# Side-chain requirements of a minibinder against a Trebouxiophyceae protein

The binder covered a mixed surface on recombination activating protein 1 from Trebouxiophyceae. Strands and a short helix formed a hydrophobic patch, bordered by basic side chains and by a loop rich in valine, glycine and aspartate. The structures and binding outcomes described here were all computed predictions, not measurements.

Target sequence: MARQGESEEDRAARKATKKQLKAERRAVREGRPPETYGQKECDLCHQLKDLLIRCQVDKTEAWHMVCGKCWKDVSGGVVDGDDDHPLYRYGGLWKNLHRPATG

Starting minibinder, 91 residues: MSEEEEFDDDEMFRQLKELVERLSDEDLERVLEKIMARVRTEAAAREAKKLYYAFLRYKRGEIDEEELEDVALDNAFLFQFFDELEEEANQ

Computed backbone of the complex, before any changes:
Amino acid sequence: MARQGESEEDRAARKATKKQLKAERRAVREGRPPETYGQKECDLCHQLKDLLIRCQVDKTEAWHMVCGKCWKDVSGGVVDGDDDHPLYRYGGLWKNLHRPATG
Amino acid sequence: MSEEEEFDDDEMFRQLKELVERLSDEDLERVLEKIMARVRTEAAAREAKKLYYAFLRYKRGEIDEEELEDVALDNAFLFQFFDELEEEANQ
């Protein structure tokens, strides 16, 4: 589809973004991935994480990906939950497969 | 006012290793007992014990930190154990 109505400023922003993505891919190929490479956002605090817990947290029964800090709040810090968090269900641990080894 | 991330996953695992190394076998057993009191299924009990035994083997030099990390990062009880270990160390 043609990009009708795109301003010169919008075109420049799009080109800059494409250049940044290309540089990022090159860094990964050369063994210098960005620190956040492969991370996903926590559904609640929106921070990028290497480890997320898949869980249900409310009556919608929707599956969320939450970090350990937010998970503590929604679950009470217990994998199986407790009577104070009756809508919470554990659904698995997700990990970033590109995570660099710890020290 | 946005705060920097107080806690990241790499720092959590580094602190986990330090806590496991610092706490006695008796401390670790108390932590496991606290976790087991709140387990609702036999499958969850087995999963929690798997991580507990990995901590003991690590302390004894039977596995190295990479092997411990592999077990921990696949275990449902990683975050619960970290919380309980941290609490135990602060008593």
């Amino acid at each position: 589809m043609a990009r009708q109505g795109e301003s010169e400023e919008d075109r420049a922003a799009r080109k800059a973004t494409k250049k940044q993505l290309k540089a990022e891919r090159r860094a990964v190929r050369e063994g210098r991935p960005p620190e956040t490479y492969g991370q996903k956002e926590c559904d609640l605090c929106h921070q990028l994480k290497d480890l997320l817990i898949r869980c249900q947290v409310d009556k919608t029964e929707a599956w969320h990906m939450v970090c350990g800090k937010c998970w503590k709040d929604v679950s009470g810090g217990v994998v199986d939950g407790d009577d104070d968090h009756p809508l919470y269900r554990y659904g698995g641990l997700w990990k970033n497969l590109h995570r660099p080894a710890t020290g | 006012m946005s705060e920097e991330e107080e806690f990241d996953d790499d720092e959590m695992f580094r602190q986990l290793k330090e806590l496991v190394e610092r706490l006695s076998d008796e401390d670790l057993e108390r932590v496991l007992e606290k976790i087991m009191a709140r387990v609702r299924t036999e499958a969850a009990a087995r999963e929690a014990k798997k991580l507990y035994y990995a901590f003991l083997r690590y302390k004894r030099g039977e596995i190295d930190e990479e092997e411990l990390e592999d077990v921990a990062l696949d275990n449902a009880f990683l975050f619960q154990f970290f919380d309980e270990l941290e609490e135990e160390a602060n008593q």

In the starting complex, binder Phe79 sat among target Leu51, Ile53, Gly68 and Trp71. Binder Arg38, Arg40, Phe77 and Gln80 lined the target loop running from Gly77 to Asp83, while acidic binder residues paired with target Lys72, Lys95 and Arg99. Each mutant was built on and compared with the current lead, initially this design.

## 1. Asp9Gln and Asp83Glu

Binder Asp9, in helix 1, hydrogen-bonded to the backbone of target Asp50 and Leu51, and binder Asp83, in helix 5, formed a salt bridge with target Lys72. The mutant was far less likely to bind, by the model, and had no reliable placement. Glutamine should have relieved repulsion from target Asp50, but either longer side chain may have disturbed a closely fitted polar contact.

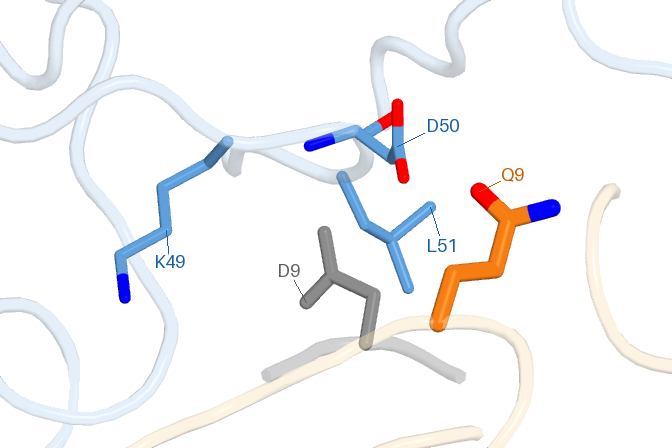
Asp9Gln is shown beside target Lys49, Asp50 and Leu51, with the old side chain gray, the new one orange and target residues blue. Here and below, any dashes link polar atoms that lie close in one sampled model; the discussion ignores those that don't recur across predictions.

## 2. Arg40Tyr, Glu69Asp and Leu73Asp

Binder Arg40, in a loop, lay against target Asp80 and Asp82 and paired with target Asp83. In binder helix 4, Glu69 paired with target Arg99 and Leu73 touched target Leu51. This combination underperformed badly in silico, leaving its position uncertain. A carboxylate beside the nonpolar Leu51 was one plausible cause.

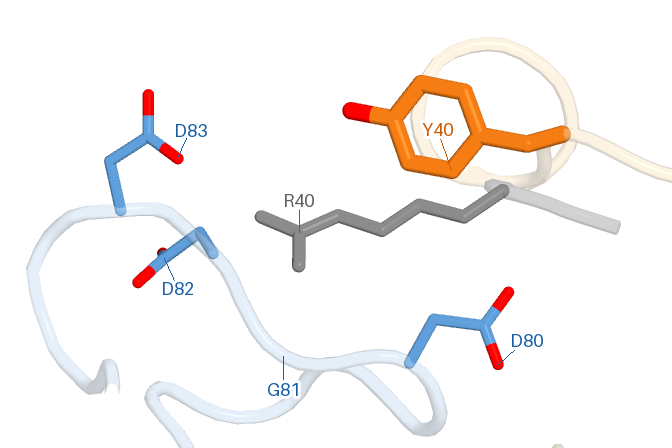
Arg40Tyr is overlaid on the earlier pose beside target Asp80, Gly81, Asp82 and Asp83.

## 3. Arg40His and Asp74Gly

Binder Arg40 formed a salt bridge with target Asp83, as binder Asp74, in helix 4, did with target Lys95. The mutant was less likely to bind, by the model, and no dependable complex emerged. Neither replacement carries a full charge at neutral pH, so both pairings were probably lost, and glycine may also have loosened the helix.

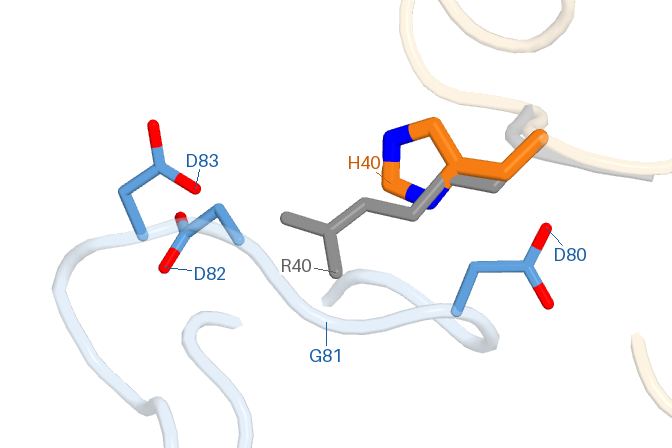
Arg40His is superimposed on the earlier pose near target residues Asp80 to Asp83.

## 4. Glu65Asp, Asp74Ile and Ala76Leu

Binder Glu65, in helix 4, had no lasting contact, whereas Asp74 paired with target Lys95 and the loop residue Ala76 rested on target Tyr90. The mutant underperformed in silico and could not be placed with confidence. Isoleucine cannot form a salt bridge, and leucine may have been too bulky for the space beside Tyr90.

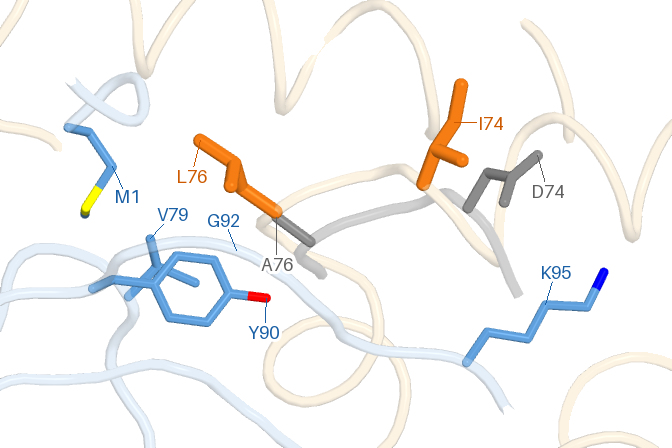
Ala76Leu and Asp74Ile appear with target residues including Val79, Tyr90 and Lys95.

## 5. Asp10Pro and Phe77Arg

Binder Asp10, in helix 1, touched target Thr102, and the binder loop residue Phe77 covered target Val79. By the model, binding became far less likely, with no settled orientation. Proline may have distorted the helix, while arginine brought a charge to a contact that had been hydrophobic.

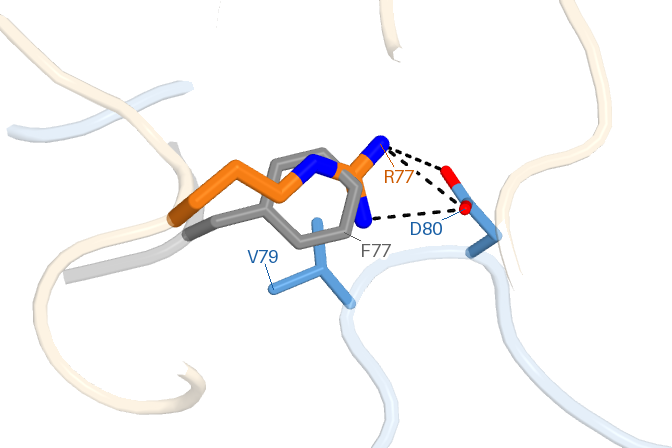
Phe77Arg is shown next to target Val79 and Asp80.

## 6. Glu6Tyr, Arg40Lys and Leu73Val

Binder Glu6, near the amino terminus, had no regular partner, Arg40 engaged the target's acidic loop, and Leu73 touched target Leu51. The mutant performed about as well as the current lead in silico and was not adopted.

Tyr6 now lay against target Gln47, and Val73 against target Lys95. Lys40 kept the backbone hydrogen bond to target Asp80 but lacked the salt bridge. Elsewhere, binder Phe13 reached target Leu51 and Arg99, and binder Glu66 paired with target Lys22. The Arg40 salt bridge therefore seemed dispensable, although these gains may have masked its loss.

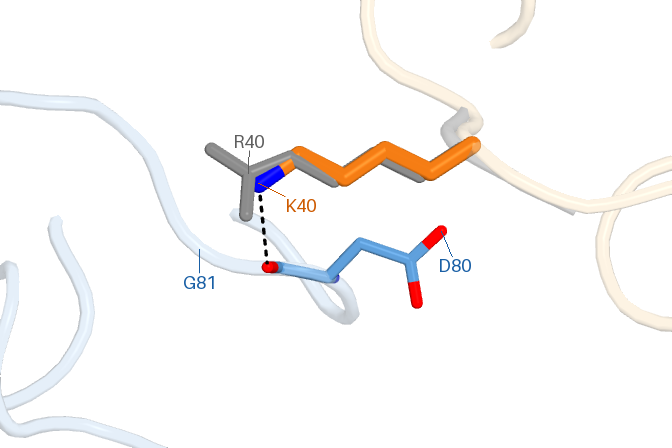
Arg40Lys is shown by target Asp80 and Gly81, with the old binder laid onto the new pose.

## 7. Arg38His, Arg40Lys and Gln80Glu

Binder Arg38, in helix 2, leaned on target Val78, and Arg40 met target Asp80. Binder Gln80, in helix 5, lay over target Gly77 and Val78 and hydrogen-bonded to the Val79 backbone. The mutant underperformed severely in silico and lacked a credible bound arrangement. Since Lys40 had been tolerated once, the other mutations were likelier causes, and both made the binder more negative beside an acidic loop.

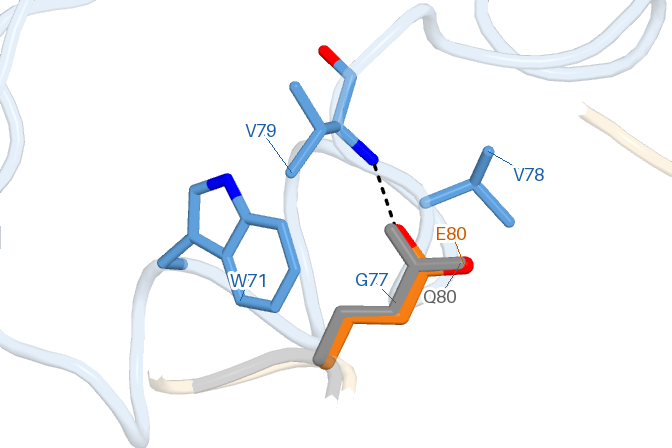
Gln80Glu is drawn with target Trp71, Gly77, Val78 and Val79.

## 8. Phe13Thr, Lys17Glu and Gln80Tyr

Binder Phe13 and Lys17, in helix 1, made no persistent target contact, while Gln80 bonded to the backbone of target Val79. The mutant was much less likely to bind, by the model, and its contacts were unresolved. Tyrosine may have fitted poorly against the target loop, though the helix 1 mutations could also have unsettled the binder's fold.

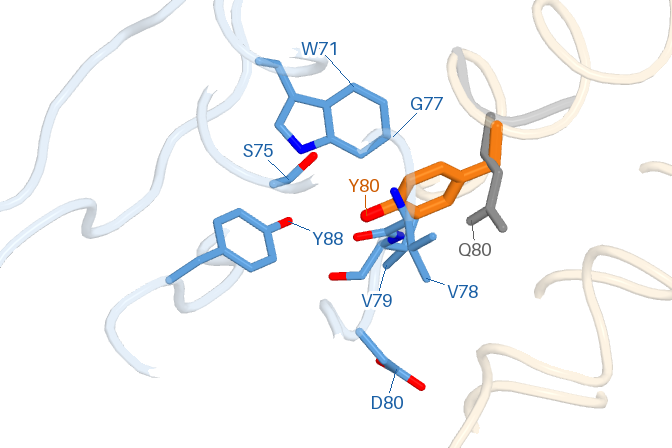
Gln80Tyr is overlaid on the earlier pose among target residues including Trp71, Gly77, Val78 and Val79.

## 9. Asp10Phe and Lys17Ser

Binder Asp10 touched target Thr102, and binder Lys17 had no consistent partner. The modelled interface was essentially unchanged in quality, so the starting design remained the current lead. Phe10 only grazed target Arg99 and Thr102, and Ser17 found no partner either, suggesting that neither original charge was essential.

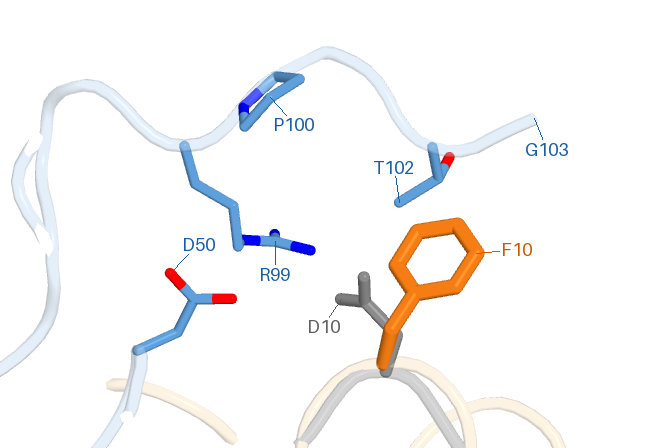
Asp10Phe appears with target residues including Asp50, Arg99 and Thr102.

## 10. Phe13Trp and Phe79Met

Binder Phe13 had no stable target contact, but Phe79, in helix 5, occupied the patch formed by target Leu51, Ile53, Gly68 and Trp71. In silico, the mutant underperformed by a wide margin and yielded no trustworthy complex. Flexible methionine may have been a poor substitute for a flat, rigid ring, although harm from the larger Trp13 could not be excluded.

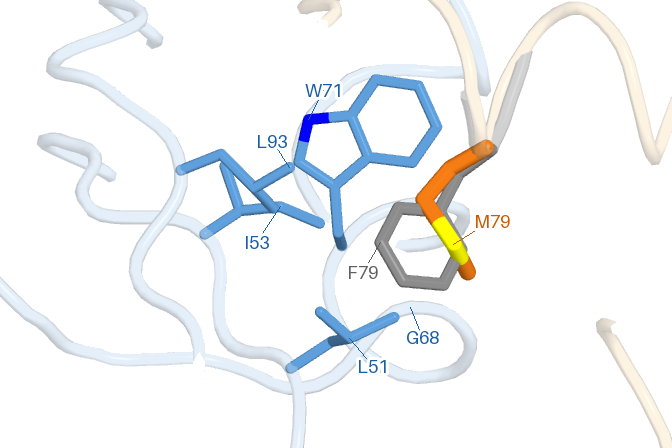
Phe79Met is superimposed on the earlier pose amid target Leu51, Ile53, Gly68, Trp71 and Leu93.

## 11. Phe77Met and Gln80Glu

Binder Phe77 and Gln80 both engaged target Val79, through packing and a hydrogen bond to its backbone respectively. Binding was far less likely, by the model, and the binder's placement was doubtful. Gln80Glu was shared with mutant 7, which pointed to an unfavorable charge near the acidic loop without isolating it.

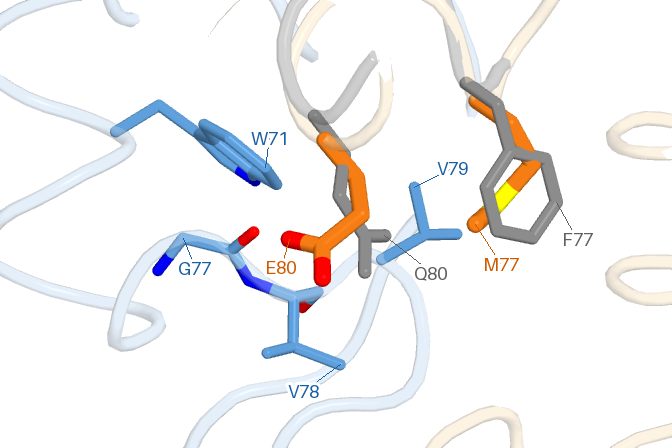
Gln80Glu and Phe77Met are overlaid on the earlier pose by target Trp71, Gly77, Val78 and Val79.

## 12. Asp9Lys, Arg40Tyr and Glu69Tyr

Binder Asp9 bonded to the backbone of target Asp50 and Leu51, while binder Arg40 and Glu69 paired with target Asp83 and Arg99. The mutant greatly underperformed in silico, with no well-defined binding mode. Lysine offered a charge complementary to Asp50, but any benefit was presumably outweighed by the loss of existing polar contacts.

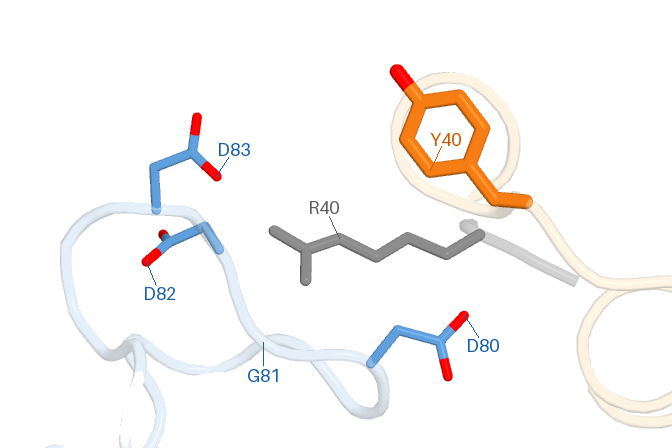
Arg40Tyr is set onto the earlier pose alongside target residues Asp80 to Asp83.

## 13. Leu73Phe and Asp83Asn

Binder Leu73 touched target Leu51, and binder Asp83 formed a salt bridge with target Lys72. The modelled interface improved greatly, and this mutant became the current lead.

Phe73 stayed on Leu51, and Asn83 still lay against Lys72 without the ionic pairing. Binder Arg40 also lost its salt bridge to target Asp83. The contacts alone did not explain the gain. The aromatic ring may have covered Leu51 more fully, or a neutral amide may have been less costly to shield from water.

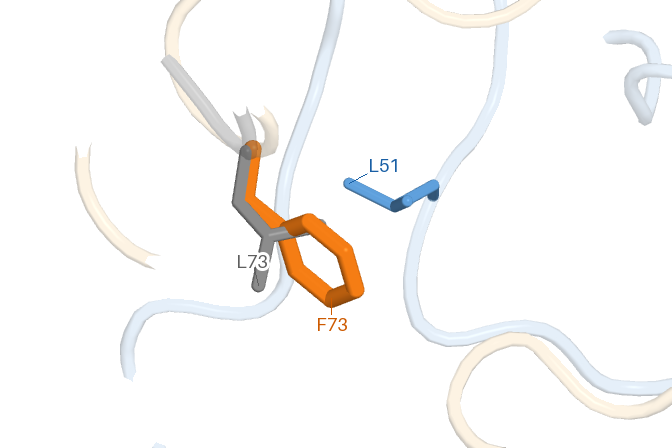
Leu73Phe is shown against target Leu51, with the old binder laid onto the new pose.

## 14. Glu69Arg, Asp74Ser and Asn83Asp

In the current lead, binder Glu69 had no steady partner, Asp74 paired with target Lys95, and Asn83 rested on target Lys72. The modelled interface deteriorated sharply.

Arg69 made no lasting contact, Ser74 scarcely reached Lys95, and binder Asp9 lost its hydrogen bond to target Leu51. Binder Asp83 restored the Lys72 salt bridge, which did not rescue the design. Removing acids from helix 4, near basic target residues, probably hurt, and giving up Asn83 may have contributed.

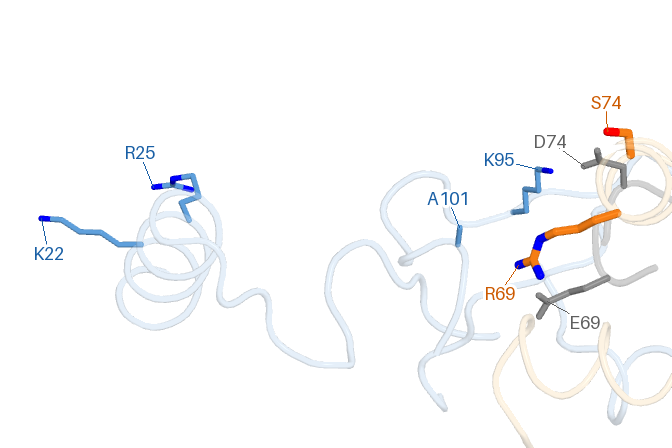
Glu69Arg and Asp74Ser are drawn with target Lys22, Arg25, Lys95 and Ala101.

## 15. Glu6Ile, Phe77Met and Gln80Glu

Binder Glu6 touched target Gln47 in the current lead, and binder Phe77 and Gln80 still engaged target Val79. The mutant underperformed in silico.

Ile6 lost the Gln47 contact, but Met77 and Glu80 preserved those of their predecessors, including the hydrogen bond. Binder Arg40 regained target Asp82 and Asp83, and the backbone of binder Thr41 bonded to target Asp80. With so little lost, the contacts offered no clear explanation, though repulsion between Glu80 and the acidic loop remained plausible.

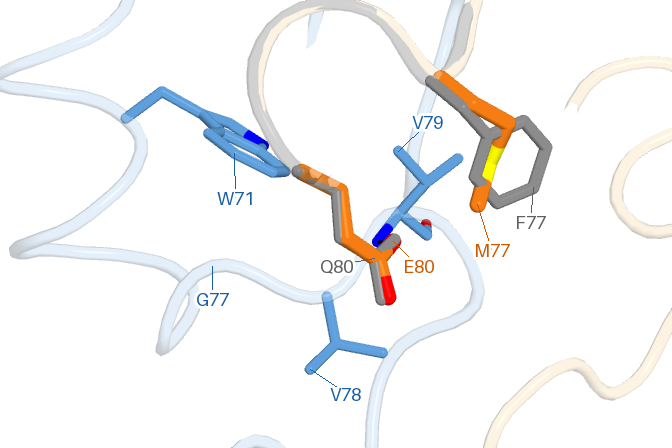
Gln80Glu and Phe77Met appear beside target Trp71, Gly77, Val78 and Val79.

## 16. Asp8Glu, Arg40Tyr and Phe73Lys

Binder Asp8 brushed target Lys49, Arg40 held target Asp80 through its own backbone, and Phe73 covered target Leu51. By the model, the mutant was far less likely to bind, and no convincing pose was found. As in mutant 2, a charge at position 73 accompanied Tyr40, so either a mismatch with Leu51 or a ring at the acidic loop could have been responsible.

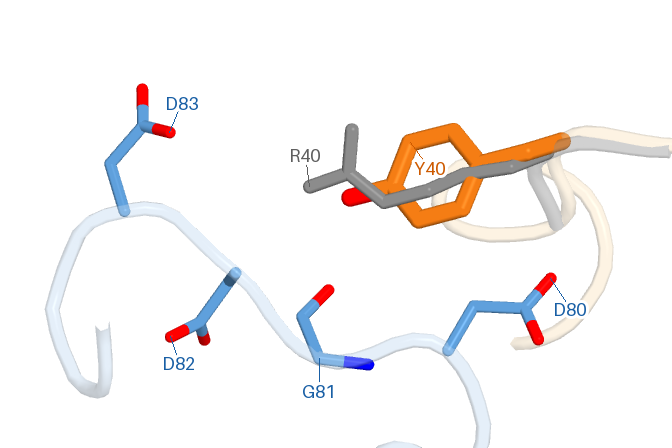
Arg40Tyr is overlaid on the earlier pose next to target Asp80, Gly81, Asp82 and Asp83.

## 17. Glu5Asp, Asp10Thr and Arg14Leu

In the current lead, binder Glu5 lightly touched target Lys69, Asp10 formed a salt bridge with target Arg99, and Arg14, in helix 1, had no regular contact. The mutant outperformed the current lead in silico and replaced it.

The backbone of Asp5 hydrogen-bonded to target Gln47. Thr10 hydrogen-bonded to Arg99, and both Thr10 and Leu14 lay against target Thr102, whose backbone gained a hydrogen bond with binder Glu69. A closer fit around the target's carboxy-terminal tail was the likely benefit, though no single mutation could be credited.

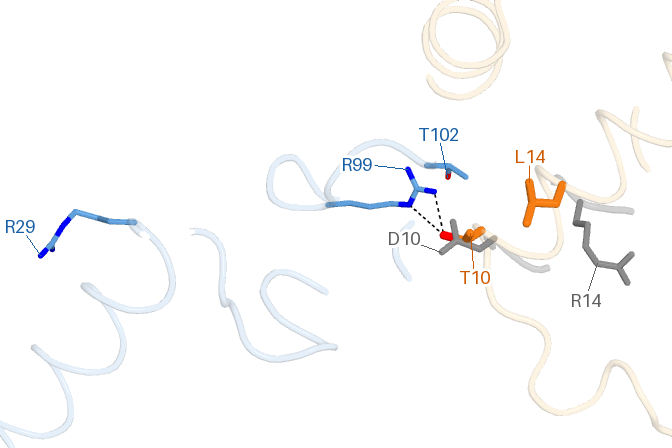
Asp10Thr and Arg14Leu are shown with target Arg29, Arg99 and Thr102.

## The final design and the preferences of the target

Mutant 17 was the best design overall, carrying Glu5Asp, Asp10Thr, Arg14Leu, Leu73Phe and Asp83Asn. Its interface was predicted with confidence, and it was far more likely to bind, by the model, than the starting design.

Final sequence: MSEEDEFDDTEMFLQLKELVERLSDEDLERVLEKIMARVRTEAAAREAKKLYYAFLRYKRGEIDEEELEDVAFDNAFLFQFFNELEEEANQ

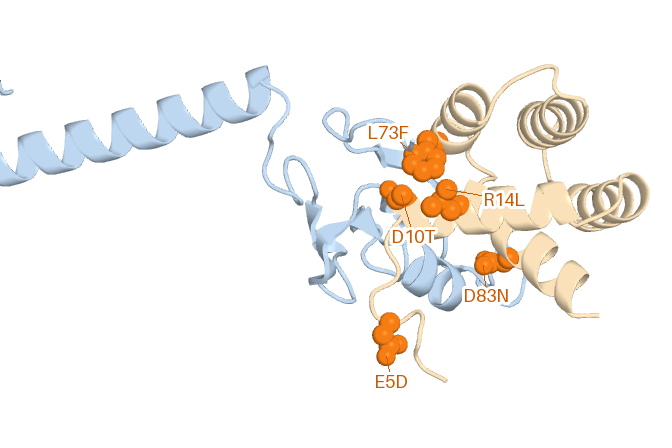
The final complex is shown with the target pale blue, the binder pale orange and the side chains that differ from the start as orange spheres.

Because mutations always came in groups, the preferences at individual positions remained inferences. The predictions favored a hydrophobic center, with binder Phe79 in the patch around target Ile53 and Trp71, Phe73 on target Leu51, Phe77 on target Val79 and a small Ala76 against target Tyr90.

Around this center, they favored hydrogen bonds to the target backbone from binder Asp9 and Gln80, acids at binder positions 69 and 74 facing target Arg99 and Lys95, and basic residues at binder positions 38 and 40 along the acidic loop. Neutral binder Asn83 beside target Lys72, and binder Thr10 and Leu14 against the target's tail, accompanied the gains.

The predictions disfavored designs with a charge at binder position 73 or 77, glutamate or tyrosine at 80, an aromatic ring at 40, or a replacement for Asp9, Asp74 or Phe79. Salt bridges alone were a poor guide, since both computed improvements gave up ion pairs while preserving the hydrophobic center and the hydrogen bonds to the target backbone.